The target was a DUF2691 family protein from the Chryseobacterium group. Its binding site consisted mostly of strands and loops, where aspartates and glutamates lay among aromatic and other hydrophobic side chains.

Target sequence: MNWIIRSTKKVKFHTNLQKVLKPIWEDLSDYSWILTDLDFVPNEQPIPINFDEDFFLLDHQQFEQLYKSNPQVIWGIVAAVPGNIEPDTSLISKLSAEDSLVWESNHFLIQESILEIIAFDSGYTILKFKDKKISDKFKEYFQEQAVDLQKFNKKYSNRT

The starting design, a 70-residue minibinder, faced this site with its first and third helices.

Starting sequence: SLNRLIRSFWVMNYYYEQDKNDKELRKILEDFHKVFTKYFGELVKQLSGVTEMQKRKAERVIFYSKKILN

The two are predicted to dock like this:
């Protein structure tokens, strides 16, 4: 399941991880998190982020601290992965939220992702799920605001 | 570091988008754009220790700041 959420004239949408993940947060307790290619507004609360680093590997407790800090993401890749996975840091350091493959349904930039969130230019967020039950909860909460990625791509292609 | 400069831009931009009548902050962003574009365009490709991710992030700052100041 692959969704896109966009900002509208009525409601401007900065990718806020707390708002985006709220409907499914209780389903995500068993995962670790990879954050890469990330530009976000820093929070004054203590968070487990070294801002001099290019990417971040967080366990659930560390990511929960970030989640509760209400971060506004401008660009980035945020992925939930199984907690016992050894990340390929060479790959992670090269990933880009601007990769054209982000627009392909069912394509994960990180193979181990169970949920992959891509934020682009504060304008939209793409979410890709491997778990249908979690995806359905997300869609039920966001309704028409969450558009099927493949349908969005067809509409975008027809506009050019 | 380059990552810290990039973060400073996004913080300043966040506040500017909340009050676009702030002439002082707009001037700071204009000066930042001018200096940052010169730094990236003239020096960053020659500097050791700048990662490809950092270069990409710097390009985003230049593109976005040009858009908001136009």
């Amino acid at each position: 399941m692959n969704w896109i959420i966009r900002s509208t004239k009525k409601v401007k949408f900065h990718t806020n991880l707390q708002k985006v993940l709220k409907p499914i947060w209780e389903d995500l307790s068993d995962y670790s998190w990879i954050l890469t290619d990330l530009d976000f507004v820093p929070n004054e609360q203590p968070i487990p982020i070294n801002f001099d680093e290019d990417f971040f590997l967080l366990d659930h407790q560390q990511f929960e601290q970030l989640y509760k800090s209400n971060p506004q993401v401008i660009w980035g890749i945020v992925a939930a992965v199984p907690g016992n996975i050894e990340p390929d840091t060479s790959l992670i350091s090269k990933l880009s939220a601007e990769d054209s493959l982000v627009w392909e349904s069912n394509h994960f930039l990180i193979q181990e992702s169970i949920l992959e969130i891509i934020a682009f230019d504060s304008g939209y967020t793409i979410l890709k799920f491997k778990d249908k039950k979690i995806s359905d909860k997300f869609k039920e909460y966001f309704q028409e605001q969450a558009v099927d990625l493949q349908k969005f791509n067809k509409k975008y292609s027809n506009r050019t | 570091s380059l990552n810290r400069l990039i973060r400073s831009f996004w913080v300043m931009n966040y506040y500017y988008e909340q009050d676009k009548n702030d002439k002082e902050l707009r001037k700071i962003l204009e000066d930042f754009h001018k200096v940052f574009t010169k730094y990236f365009g003239e020096l960053v490709k020659q500097l050791s220790g700048v990662t490809e991710m950092q270069k990409r992030k710097a390009e985003r700052v230049i593109f976005y700041s040009k858009k908001i100041l136009n």

All structures and binding outcomes described here were predicted by computation, and none was measured in an experiment. Each candidate carried one change to the binder and was compared with the incumbent, the best design up to that point.

## Candidate 1: R60L

R60L, in helix 3, was predicted to be severely damaging. The binder's R60 had formed salt bridges with the target's D37, D39 and E98 while resting against W75. With leucine, the model could not place the binder reliably. Leucine offers hydrophobic surface but no charge, so it probably could not satisfy this acidic cluster. The starting design remained the incumbent.

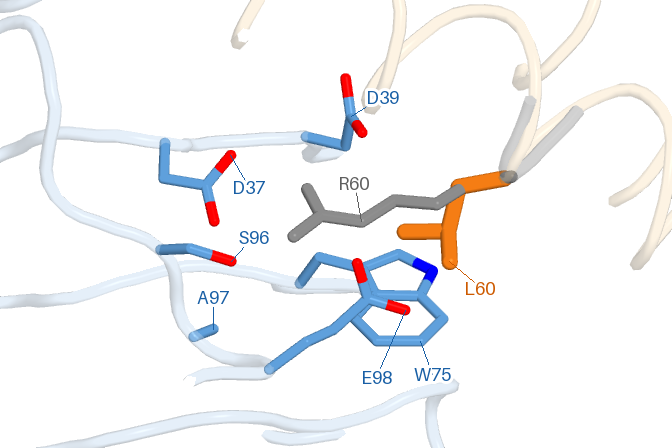
R60L is overlaid on the earlier design's pose, with the old side chain in gray, the new one in orange, and target residues including D37, D39, W75 and E98 in blue. These views use one predicted model apiece and draw its polar contacts as dashes; the description keeps to bonds found in a majority of the models.

## Candidate 2: R56N

R56N, also in helix 3, was predicted to be tolerated, but brought no gain and was not kept. The arginine had paired with the target's D37 and hydrogen-bonded to S96 and the L95 backbone, whereas asparagine found no lasting partner. New contacts elsewhere may have compensated: the binder's K57 formed a salt bridge with the target's D39, W10 hydrogen-bonded to that same aspartate, and N3 reached the target's E53 backbone.

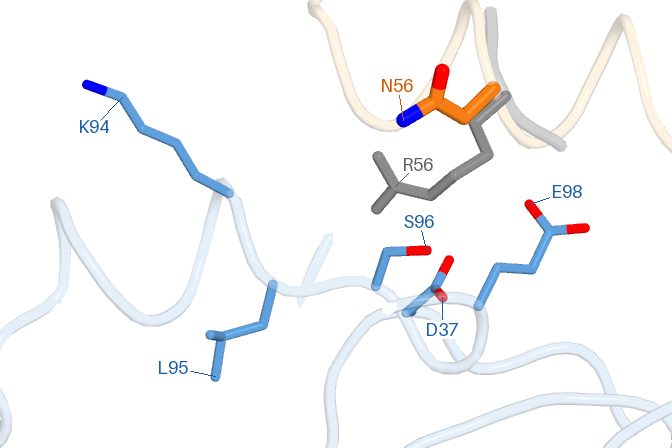
R56N is shown with target residues D37, L95, S96 and E98.

## Candidate 3: T51I

With T51I, in the loop before helix 3, the design ranked far worse and was set aside. Threonine had made a hydrogen bond to the target's D54, and the variant had no dependable binding pose. Isoleucine shares threonine's branched shape but is larger and lacks the hydroxyl, which suggested that a small polar group suited this spot beside a carboxylate.

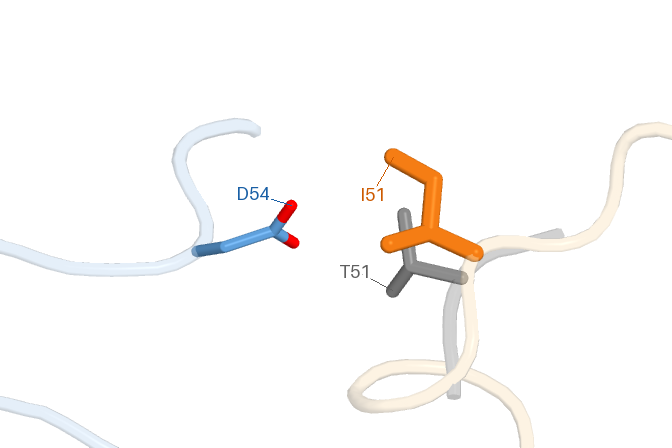
T51I is shown beside the target's D54.

## Candidate 4: M53N

The helix 3 change M53N was expected to hurt, so methionine stayed. It had lain against the target's D37, D54 and S93, and with asparagine the binder's placement became uncertain. Although those neighbors were polar, a long, flexible side chain may have filled the space between them better than a short amide could.

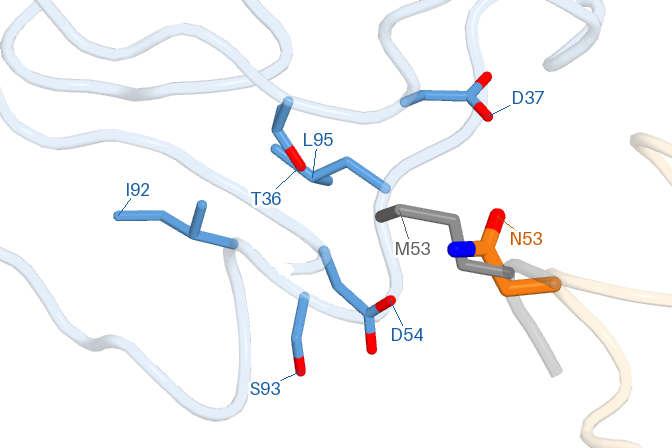
M53N appears among target residues including D37, D54 and S93.

## Candidate 5: R7Q

R7Q, in helix 1, was predicted to boost binding. Glutamine preserved the arginine's contact with the target's F51 and added a hydrogen bond to the backbone of F40. Nearby, the binder's N3 gained packing against the target's D52 and a hydrogen bond to the E53 backbone. The arginine had formed no salt bridge, so a neutral amide plausibly fitted this patch while giving up little. The R7Q design became the incumbent.

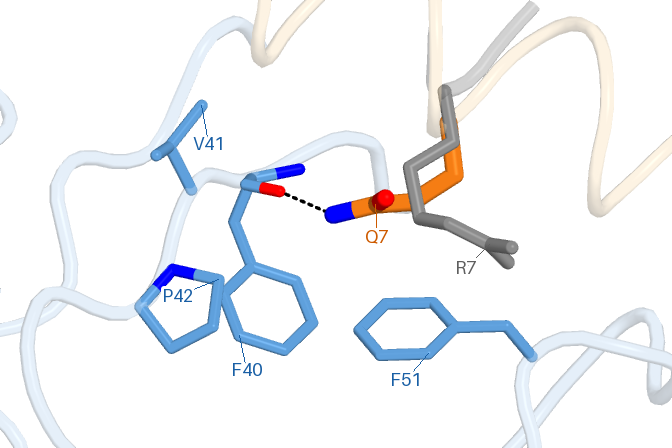
R7Q is shown with the target's F40, V41, P42 and F51.

## Candidate 6: Q7N

Shortening that side chain with Q7N left the ranking about level. Asparagine, like glutamine, touched the target's F51 and hydrogen-bonded to the F40 backbone, although the binder's N3 lost its packing against D52. The position seemed to accept an amide of either length, and glutamine was retained.

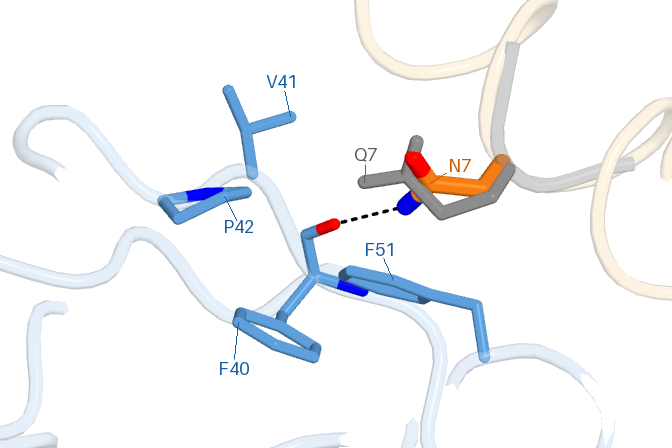
Q7N is drawn next to target residues F40, V41, P42 and F51.

## Candidate 7: R60N

By the model, R60N made the design far less likely to bind, and it was discarded. In the incumbent, R60 bridged to the target's D37 and E98 and leaned on W75; with asparagine, no convincing complex emerged. A polar replacement thus served no better than a hydrophobic one, pointing to a need for arginine's charge, reach or both.

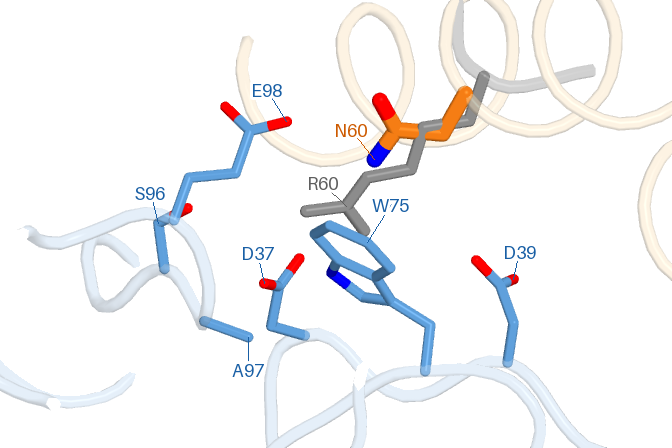
R60N is shown with target residues including D37, D39, W75 and E98.

## Candidate 8: Q54N

Q54N, in helix 3, ranked worse and was dropped. The binder's Q54 had hydrogen-bonded to the target's D54, which asparagine only grazed. The binder's N3 also exchanged a backbone hydrogen bond with the target's E53 for one with F51. Removing a methylene had been harmless at position 7, but here it probably left the amide short of its partner.

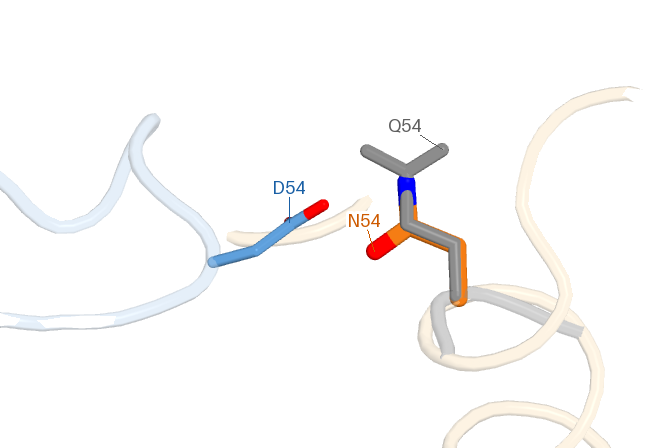
The binder's Q54N change is shown beside the target's D54.

## Candidate 9: I6R

I6R, in helix 1, was predicted to diminish binding. Isoleucine had scarcely reached the target's D39, whereas arginine formed a salt bridge with it. However, the binder's N3 lost hydrogen bonds to the target's D54 and E53 backbone, and R4 stopped packing against D52. These losses may have outweighed both the salt bridge and new hydrogen bonds from N3 to the target's F51 backbone and from R60 to S96. Isoleucine was kept.

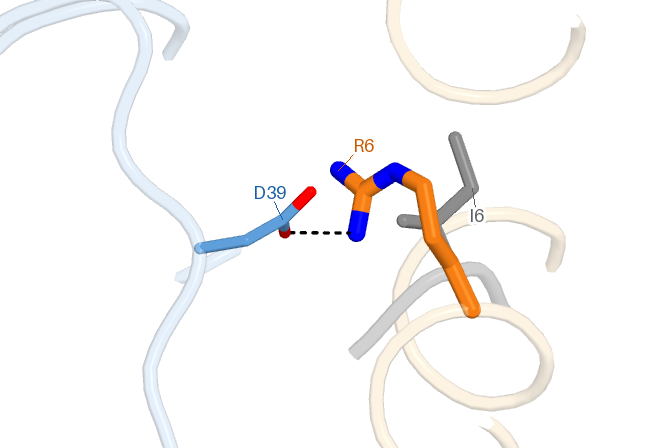
I6R is drawn with the target's D39.

## Candidate 10: Y64R

Y64R, in helix 3, was predicted to be advantageous. In the incumbent, tyrosine rested against the target's W75. Arginine instead engaged the target's D121, through a salt bridge to its side chain and a hydrogen bond to its backbone. A long, positively charged donor apparently suited this acidic loop better than an aromatic ring did. The incumbent now carried R7Q+Y64R.

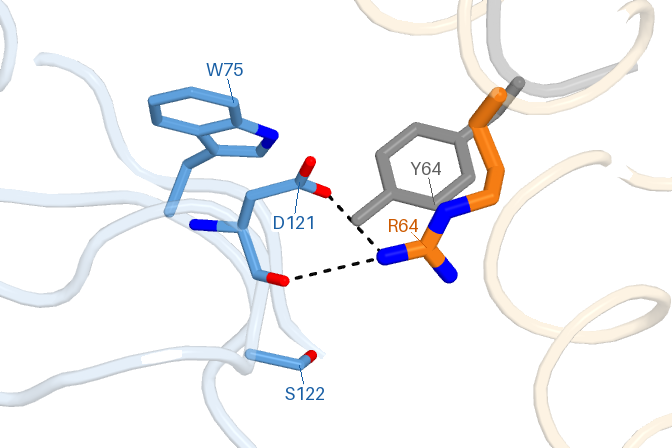
Y64R is shown with target residues W75, D121 and S122.

## Candidate 11: R60L

R60L, applied to the new incumbent, again ranked far worse and was rejected. It removed the side chain that paired with the target's D37 and E98 and covered W75, and the model settled on no clear pose. The arginine at position 64, a helical turn away, evidently could not make up for that loss.

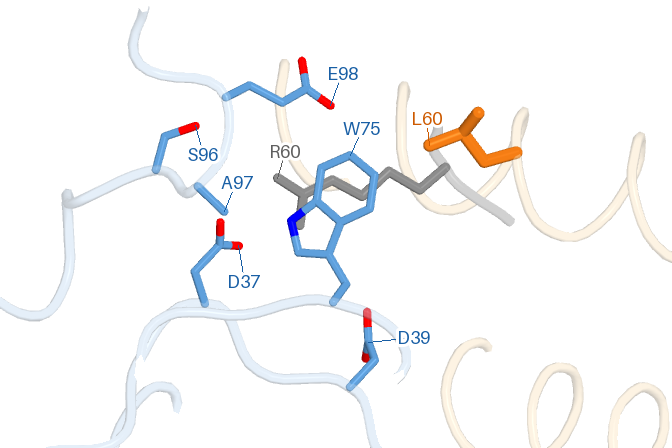
R60L appears with target residues including D37, D39, W75 and E98.

## Candidate 12: R26K

R26K, in helix 2, was expected to make no real difference and was not carried forward. Neither arginine nor lysine held any persistent contact with the target. A swap that preserved charge outside the interface presumably left little for the target to sense.

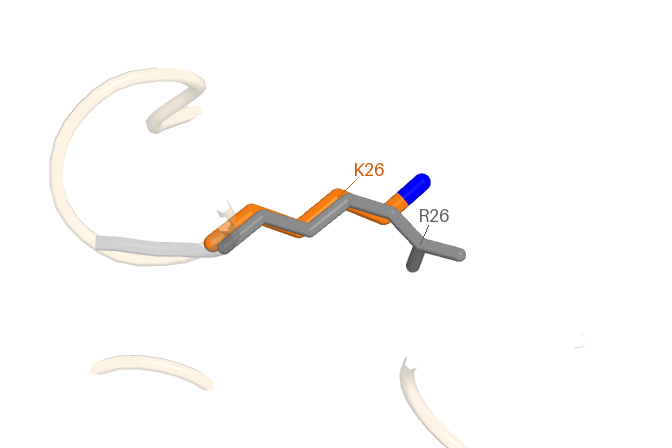
R26K is shown with no target residue near enough to draw.

## Candidate 13: M53T

The model judged the M53T candidate less likely to bind, and the incumbent stood. Threonine still touched the target's D54 and gained a hydrogen bond to the S93 backbone, but it lost methionine's packing against D37 and S93. The binder's R4 also ceased to pack against the target's D52. Together with M53N, this suggested that filling space mattered more here than adding a polar group.

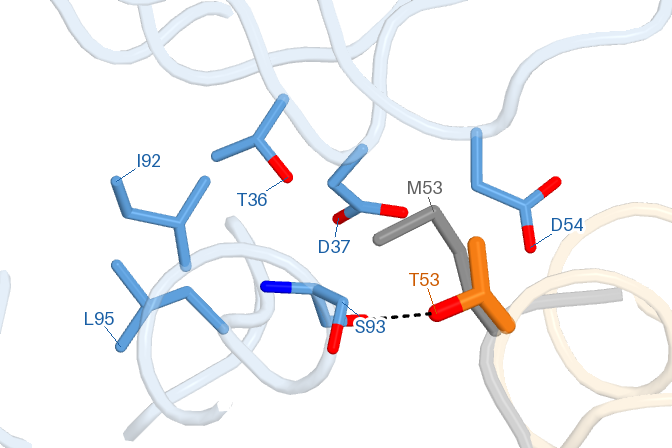
M53T is drawn among target residues including D37, D54 and S93.

## Candidate 14: R64M

R64M was expected to hurt greatly, so arginine stayed. Methionine merely brushed the target's D121, with neither the salt bridge nor the backbone hydrogen bond, and a regained bond from the binder's N3 to the target's E53 backbone did not offset this. Length alone seemed insufficient, as methionine supplied neither arginine's polar contacts nor tyrosine's earlier packing against W75.

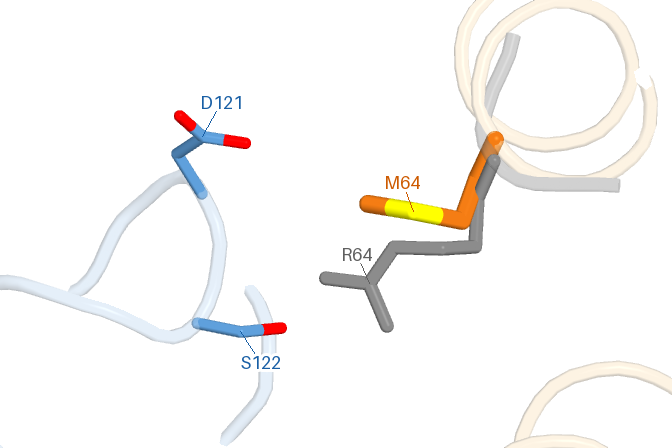
R64M is shown beside the target's D121 and S122.

## Candidate 15: E42D

E42D, in helix 2, ranked about the same as the incumbent and did not replace it. The change shortened an acidic side chain without altering its charge, and neither version engaged the target in a sustained way.

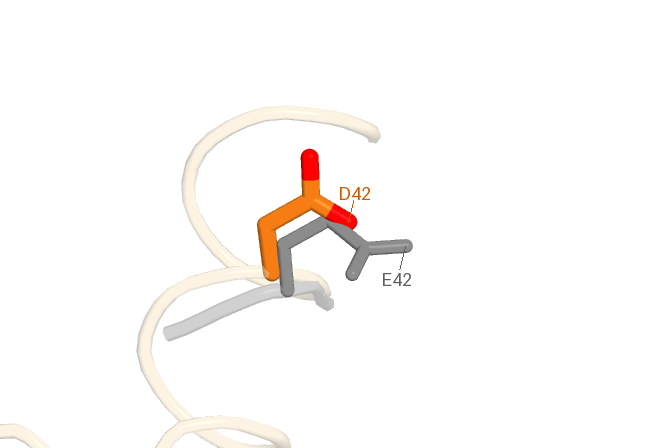
E42D appears without target residues, as none lay close enough to draw.

## Candidate 16: R4G

R4G, near the start of helix 1, was predicted to be damaging and was not adopted. Arginine had hydrogen-bonded to the target's N50, lain against F51 and D52, and formed a salt bridge with D52. Glycine kept only a faint contact with D52. Losing the side chain was the likeliest cause, though glycine also tends to destabilize helices.

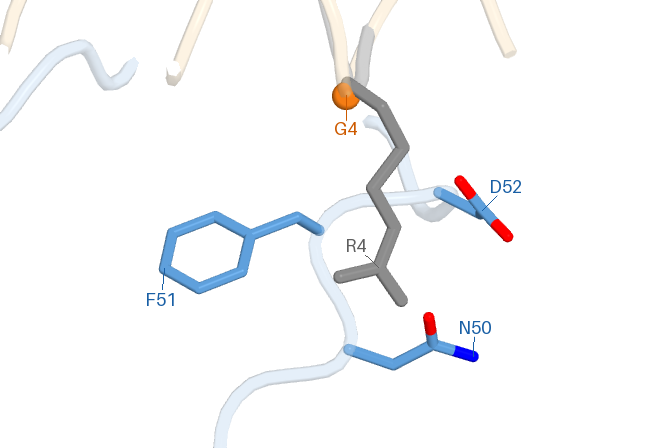
R4G is shown with target residues N50, F51 and D52.

## The final design

The best design overall carried R7Q+Y64R. It ranked far better than the starting design, and its interface was predicted with confidence.

Final sequence: SLNRLIQSFWVMNYYYEQDKNDKELRKILEDFHKVFTKYFGELVKQLSGVTEMQKRKAERVIFRSKKILN

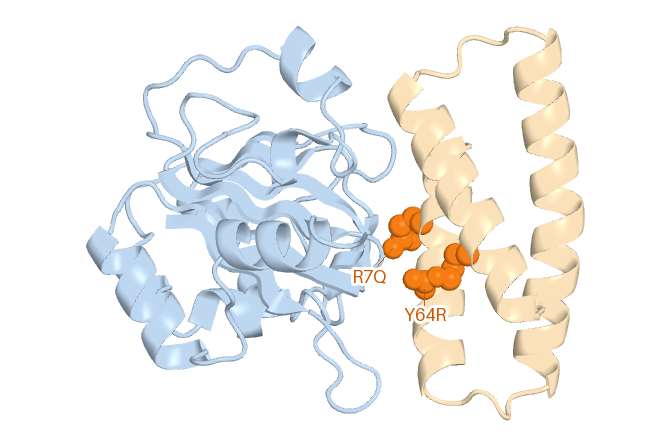
The whole final complex is shown with the target in pale blue, the binder in pale orange, and the side chains changed by R7Q+Y64R as orange spheres.

## What this target wanted from a binder

The predictions favored arginines placed to reach particular acidic residues. Binder position 60 faced the target's D37 and E98 beside W75, position 64 met D121, and position 4 met D52. Positive charge was not useful everywhere: R56 could give way to asparagine, arginine at position 6 ranked worse despite its salt bridge, and position 7 did better with a neutral amide. In the final model, Q7 still lay against the target's F51 but no longer showed the F40 hydrogen bond, so that bond's role remained uncertain.

Around the target's D54, the model preferred the binder's small hydroxyl-bearing threonine at 51, the long methionine at 53 and the full reach of glutamine at 54. On helix 1, W10 covered the target's D39, I74 and W75, while V11 and Y14 met V41. The binder's S1, N3 and K57 added hydrogen bonds. None of these last positions, from W10 onward in this account, was varied, so their importance was untested.

The predictions argued against replacing the arginines at 4, 60 and 64 with uncharged residues, shortening the side chains at 53 and 54, or making position 51 hydrophobic. Conservative changes in helix 2 offered no predicted gain, and a new salt bridge or hydrogen bond was no guarantee of a better ranking when neighboring contacts were lost.